Variants of an antibody Fv against an Altarchaeum methyltransferase/endonuclease

The target was a bifunctional methyltransferase/endonuclease from Altarchaeum, or possibly one domain of it: MSEMEALFDFYEYVLKLTRQIPEGKISTYKELAIALGDEISARAVGTALNHNPTLIKIPCHRVIHSDGRIGGYKLGVEKKIALLEKEGFVIENKSKKEDAILKNFSDHVFRNFHSNYPLKEMKKFRMI

The starting binder was an antibody Fv: VH: EVTLKESGPALVKPTQTLTLTCTFSGFSFSSEFLAVGWIRQPPGKALEWLANIFSNDDKTYNPSLKNRLTISKDTSKNQVVLTMTNMDPVDTATYYCASGYSYQFYVWGQGTMVTVSS VL: DIQMTQSPSSLSASVGDRVTITCLASEDIYDDLAWYQQKPGKAPKLLIYAASYLLSGVPSRFSGSGSGTDYTLTISSLQPEDFATYYCQQYYSYPPTFGGGTKVEIK

Here is the predicted structure of the unmutated complex.
Amino acid sequence: MSEMEALFDFYEYVLKLTRQIPEGKISTYKELAIALGDEISARAVGTALNHNPTLIKIPCHRVIHSDGRIGGYKLGVEKKIALLEKEGFVIENKSKKEDAILKNFSDHVFRNFHSNYPLKEMKKFRMI
Amino acid sequence: EVTLKESGPALVKPTQTLTLTCTFSGFSFSSEFLAVGWIRQPPGKALEWLANIFSNDDKTYNPSLKNRLTISKDTSKNQVVLTMTNMDPVDTATYYCASGYSYQFYVWGQGTMVTVSS
Amino acid sequence: DIQMTQSPSSLSASVGDRVTITCLASEDIYDDLAWYQQKPGKAPKLLIYAASYLLSGVPSRFSGSGSGTDYTLTISSLQPEDFATYYCQQYYSYPPTFGGGTKVEIK
């Protein structure tokens, strides 16, 4: 039962960091992983964002791959593209929509995360 | 260890207001995503969600019942209170309080049976 | 509201059998699905969240699968303590809703 709360500490930290990404900026799975701690994989971050209940409003659409590919989105990649375009980003289409590139993405990367949550201080944490 | 326990009347007359108290221990309203909710189950029937209250005092209600439901908390007493107005025999059910992340209910109280009859 | 339809409504099986319970959502719920076990006279117990993720302490014979509208709970080798009613619950759309339940009886 206390393990229920500990099981979700990683997901909560991922969501709190993602909330810091302002409109008109993006970040990457790798940048979120760096902010959480050296032993965190970008894949684990991606999994946490995909498991976020839809009723918890977090700008998960602002997180993309470090090579500029927009990647997947829990509500579908078309929705991710629409949300990014609404925020002023230009998306260069590819035959596979998940491989679409956010134009000039390096100019828009947010890295200034506040209150880093190093997992060394967490007693219990599940890696995916 | 997280525990929740429901308390309230076992018998309510039609049109009366039901007040249920959930007393909890072993967890803190420290996360904005953590909630206490109320779920009911008529005898032999499915579970029905009634209401949630979150640590930041956000409240959500089953839309079909929202005019009848009020949820509140007193963190100093570790209590969540549900009020349901205009009770009817169809509201006869076991009422549970439960805690969890958003609308995922991980820890449940034992439940309290409420019978609505003349 | 999203309707959750469980099937079968009841089943009988022997110890050691593979048991499969299905849950159909009236629209896509994007893996926002939980499975609960409820024994007679007891409160529900959460087994699985996010369609396929077992809570710590849940026996590995339980598994969840599916996507979109179609979800499945599987018990790979039924044990006597698995005699219970099982419920699915979506938490994708407001309000959260439950399936009608599947009663599993041991022959």

Binder residues carry the prefix H: or L: for the heavy or light chain, and unprefixed residues belong to the target. Numbering is sequential along each chain and follows no antibody scheme. Every structure and binding effect described here was predicted by computation, not measured.

The site combined a helical stretch, from Glu3 to Arg19, with His51 and the loop residues Asn52 to Ile56, Lys74 and Leu75. The heavy chain's CDR-H1 loop faced Glu12, Leu15 and Arg19, while CDR-H3 spanned helix and loop. The light chain lay mainly against His51, Pro53, Thr54, Lys74 and Leu75. Each candidate was compared with the parent sequence, meaning the best design up to that point.

There was reason to expect that L:Tyr94→Thr made binding much stronger. Both side chains only grazed Leu55 from this CDR-L3 position, and elsewhere the light chain lost contacts with Glu3 and Leu7 and a hydrogen bond to His51. The contacts therefore did not explain the gain. This candidate became the parent sequence.

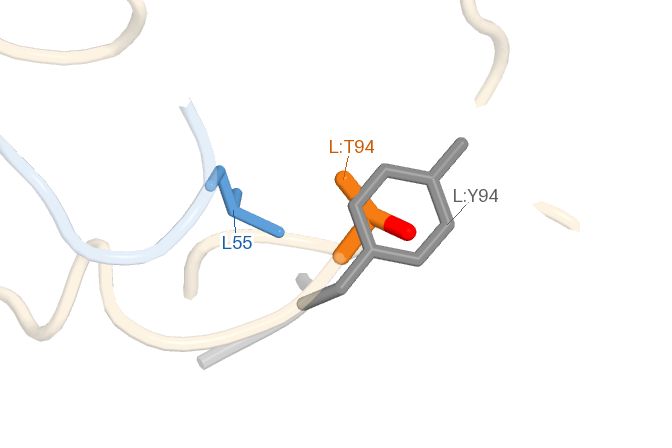
L:Tyr94→Thr is shown beside Leu55, with the old side chain gray, the new one orange and the target's residues blue. Dashes in these pictures mark polar contacts in a single prediction; the text goes by what most predictions agree on, which may be fewer bonds.

Against the parent sequence, H:Gly26→Ser was predicted to be about equivalent. The glycine in CDR-H1 had only brushed Glu5, and serine found no lasting partner, so there seemed little to gain or lose. The mutation was not kept.

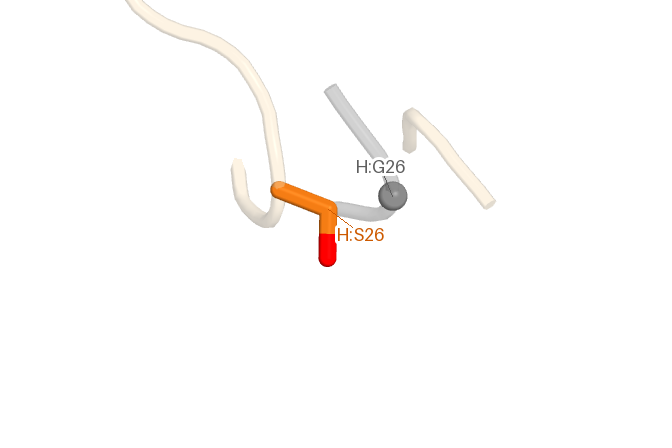
H:Gly26→Ser is shown with no target residue near enough to draw.

With L:Tyr91→Trp, predicted binding weakened sharply. The tyrosine in CDR-L3 had rested against Pro53, whereas the mutant could not be placed reliably on the target. Aromatic rings stack well on proline, but the larger indole may not have fitted the space. Tyrosine stayed.

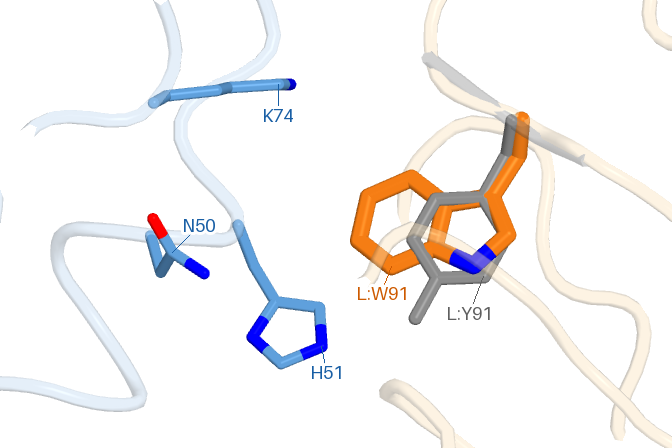
L:Tyr91→Trp is shown with Asn50, His51 and Lys74, the old binder overlaid on the new pose.

If H:Tyr106→Asp was made, binding was likely to be far poorer. This CDR-H3 tyrosine had covered Met4 and Phe8, and the candidate gave no trustworthy model of the complex. A short, charged side chain was presumably a poor substitute on such a hydrophobic patch. The parent sequence was retained.

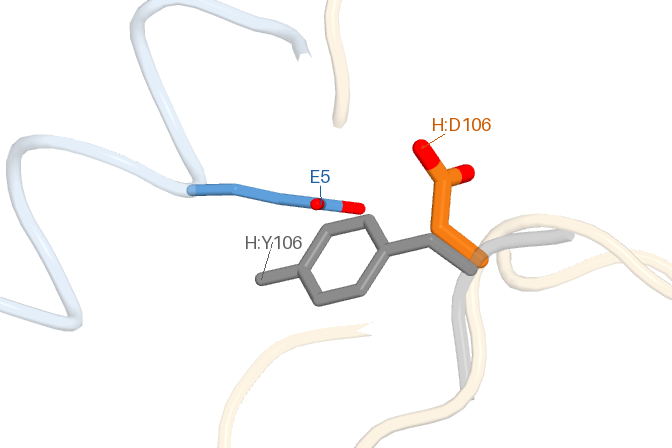
H:Tyr106→Asp is shown with Glu5, the old binder overlaid on the new pose.

There was reason to expect that H:Tyr101→Arg made binding neither stronger nor weaker. In CDR-H3, tyrosine had touched Phe8, Pro53 and Ile56. Arginine kept Phe8, reached Tyr11 and hydrogen-bonded to Asn52. Its long aliphatic stem and polar tip apparently traded one set of contacts for another of similar worth. It was not carried forward.

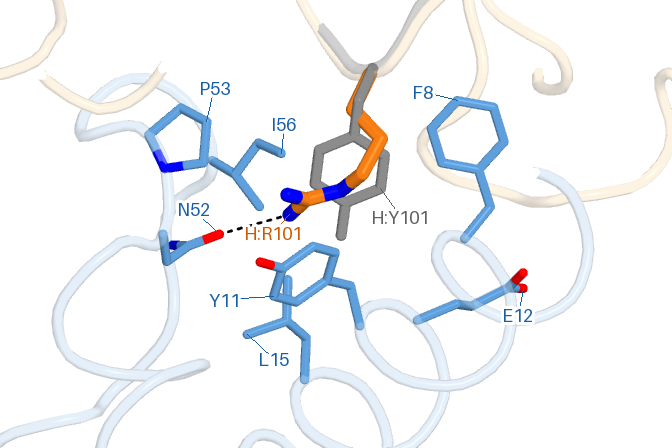
H:Tyr101→Arg is shown among Phe8, Tyr11, Asn52, Pro53 and Ile56.

Compared with the parent sequence, L:Asp32→Gln was computed to be far worse. The aspartate in CDR-L1 had touched Pro53, hydrogen-bonded to both the backbone and side chain of Thr54, and formed a salt bridge with Lys74. The mutant had no dependable binding geometry. Glutamine is both neutral and longer, so this candidate alone could not separate charge from fit. Aspartate was kept.

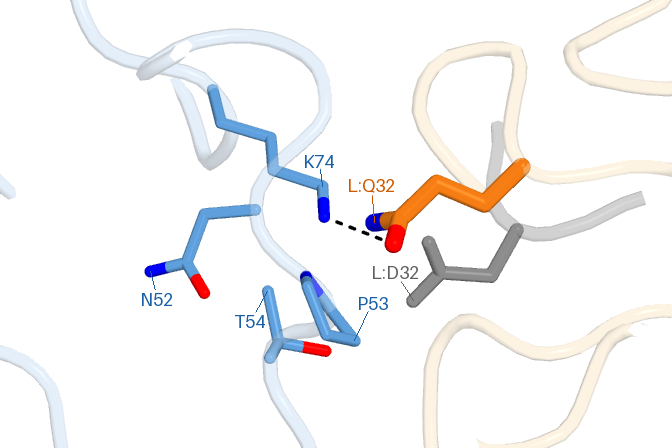
L:Asp32→Gln is shown with Asn52, Pro53, Thr54 and Lys74.

With H:Ser31→Asn, modelled binding improved. Serine had hydrogen-bonded to Glu12. Asparagine lay against that residue and hydrogen-bonded to Asp9 and the backbone of Phe8, suggesting that its longer amide side chain tied CDR-H1 to more of the helix. Elsewhere, H:Glu32 gained contact with Lys16 and H:Tyr101 with Tyr11, while H:Tyr106 lost Met4. The mutation joined L:Thr94 in the parent sequence.

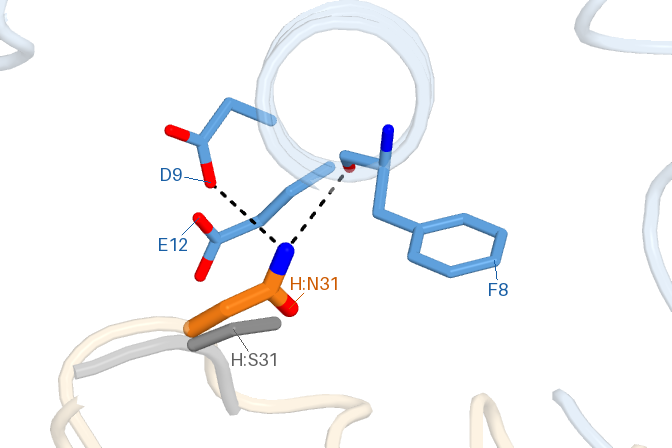
H:Ser31→Asn is shown with Phe8, Asp9 and Glu12.

If H:Phe33→Lys was made, binding was likely to be much poorer. Phenylalanine had nestled among Glu12, Leu15 and Ile56. Lysine kept only Ile56 and brought a positive charge close to Arg19. The neighboring H:Glu32 also lost its salt bridge to Arg19, its backbone hydrogen bond to Glu12 and its contact with Lys16. Lost packing and charge repulsion probably unsettled this part of CDR-H1 together, and the candidate was set aside.

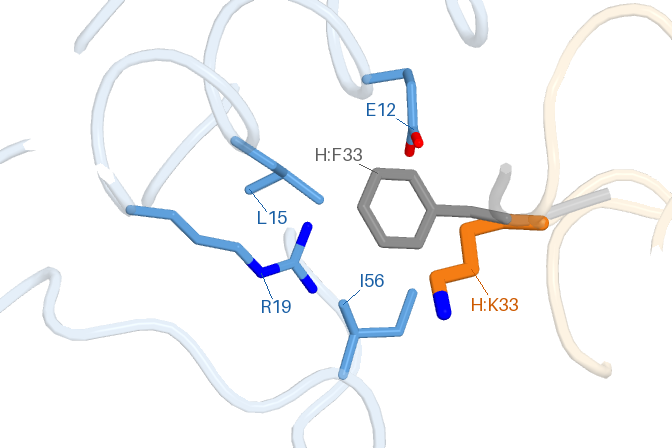
H:Phe33→Lys is shown with Glu12, Leu15, Arg19 and Ile56.

There was reason to expect that H:Tyr106→Asp, now made alongside H:Asn31, left binding much weaker. Tyrosine had lain on Phe8, whereas aspartate touched Met4 instead. Other contacts shifted too: L:Tyr49 exchanged its hydrogen bond to Tyr11 for contact with Met4, H:Ser102 left Pro53, and His51 lost L:Ala50 while gaining a hydrogen bond from L:Tyr53. The same outcome in two backgrounds suggested that covering Phe8 mattered, and tyrosine remained.

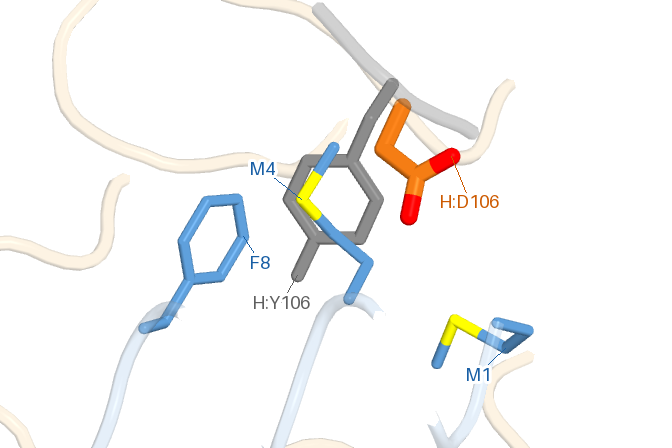
H:Tyr106→Asp is shown with Met1, Met4 and Phe8.

Relative to the parent sequence, L:Asp32→Asn was predicted to be far worse. Aspartate had held Thr54 and Lys74, and with asparagine no reliable complex emerged. Asparagine is nearly the same size as aspartate, so extra length could not account for this result. The defect it most plausibly shared with glutamine was the missing carboxylate, which both accepts hydrogen bonds and pairs with lysine. The mutation was dropped.

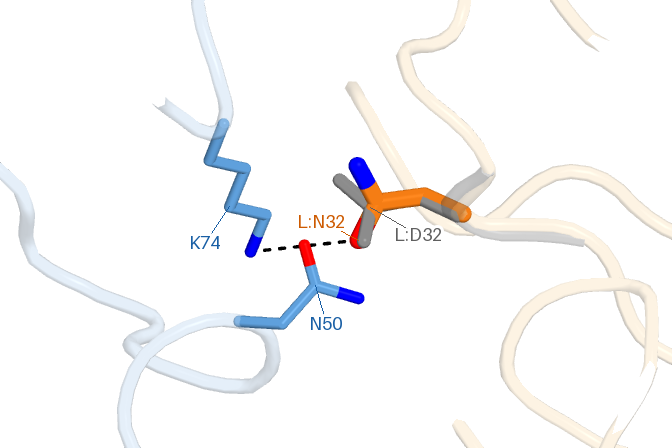
L:Asp32→Asn is shown with Asn50 and Lys74, the old binder overlaid on the new pose.

With L:Tyr92→Asn, predicted binding held steady. The CDR-L3 tyrosine had leaned on Thr54, and asparagine hydrogen-bonded to it instead. Threonine offers both a methyl and a hydroxyl group, which may be why either partner served. The parent sequence was unchanged.

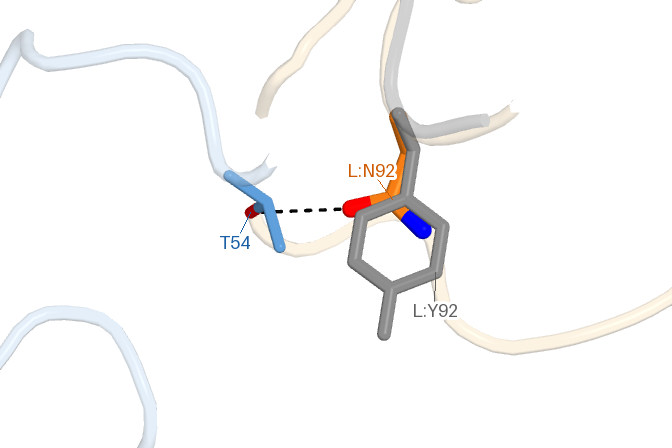
L:Tyr92→Asn is shown beside Thr54.

If L:Asp32→Gln was made in the parent sequence carrying H:Asn31, binding was likely to be far poorer. Where aspartate had bonded to Thr54 and Lys74, glutamine again left the binder's placement uncertain. The improved CDR-H1 apparently could not compensate, and aspartate stayed.

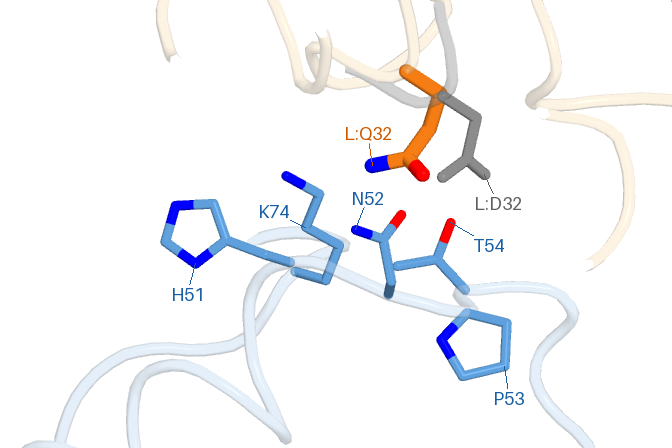
L:Asp32→Gln is shown with His51, Asn52, Pro53, Thr54 and Lys74.

There was reason to expect that H:Ser30→Thr left binding about as strong as before. Both residues merely skimmed Glu12, so the added methyl group probably had little to act on. H:Glu32 lost its contact with Lys16 at no evident cost. The mutation was not adopted.

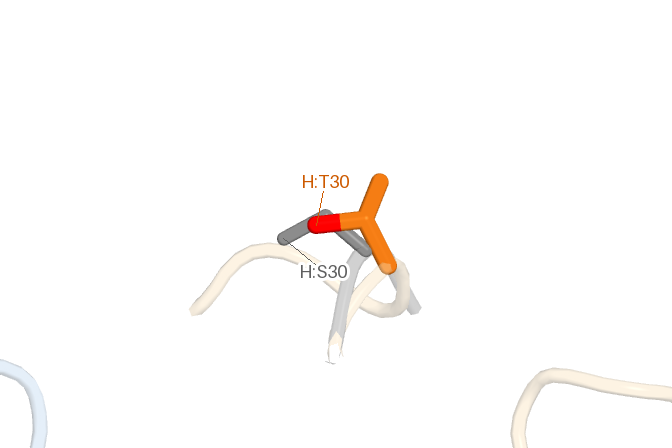
H:Ser30→Thr is shown with no target residue near enough to draw.

Set against the parent sequence, H:Gln104→Ile was computed to be better. Neither side chain made more than glancing contact with Pro53. Further along CDR-H3, however, H:Tyr106 regained Met4 and gained both packing and a hydrogen bond with Glu5. The β-branched isoleucine may have acted indirectly, by favoring a loop shape that seated this tyrosine better. The mutation was kept.

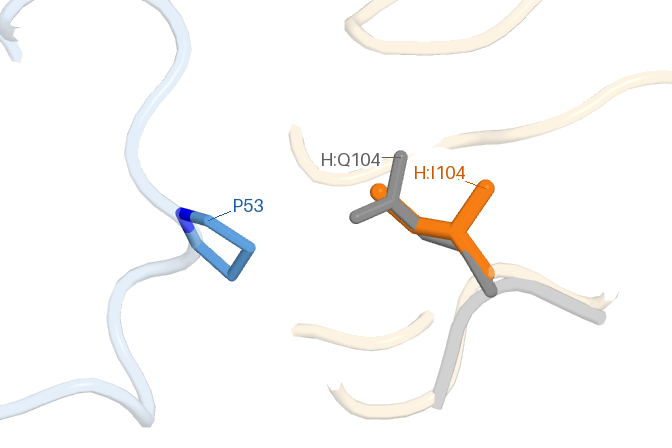
H:Gln104→Ile is shown beside Pro53.

The best design overall combined L:Tyr94→Thr, H:Ser31→Asn and H:Gln104→Ile. It was predicted to bind far better than the start, and its interface was modelled with confidence.

Its sequence was: VH: EVTLKESGPALVKPTQTLTLTCTFSGFSFSNEFLAVGWIRQPPGKALEWLANIFSNDDKTYNPSLKNRLTISKDTSKNQVVLTMTNMDPVDTATYYCASGYSYIFYVWGQGTMVTVSS VL: DIQMTQSPSSLSASVGDRVTITCLASEDIYDDLAWYQQKPGKAPKLLIYAASYLLSGVPSRFSGSGSGTDYTLTISSLQPEDFATYYCQQYYSTPPTFGGGTKVEIK

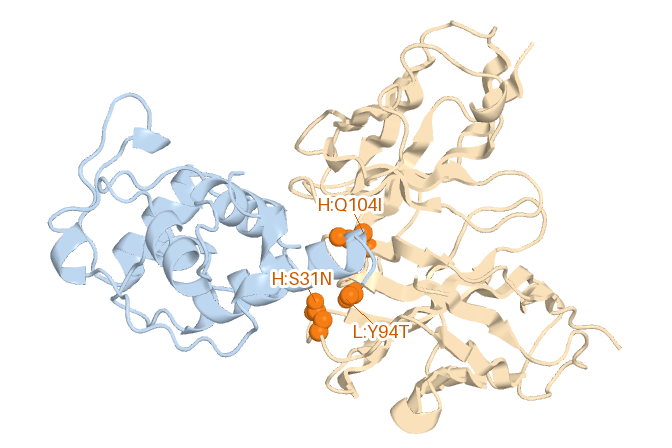
The whole final complex is shown with the target pale blue, the binder pale orange and the side chains that differ from the start as orange spheres.

For this target, the predictions favored hydrophobic packing held in place by well-matched polar contacts. The packing came from H:Phe33 against Leu15 and Ile56, H:Tyr106 over Met4 and Phe8, and L:Tyr91 on Pro53. The polar contacts came from a carboxylate at L:32, facing Thr54 and Lys74, and an amide at H:31, reaching Asp9 and the Phe8 backbone. Threonine at L:94 and isoleucine at H:104 were also preferred despite scant direct contact, while H:26, H:30, H:101 and L:92 each tolerated the one substitute tried. The changes the predictions argued against were a neutral amide at L:32, a positive charge at H:33 beside Arg19, a short acid at H:106 and a bulkier ring at L:91.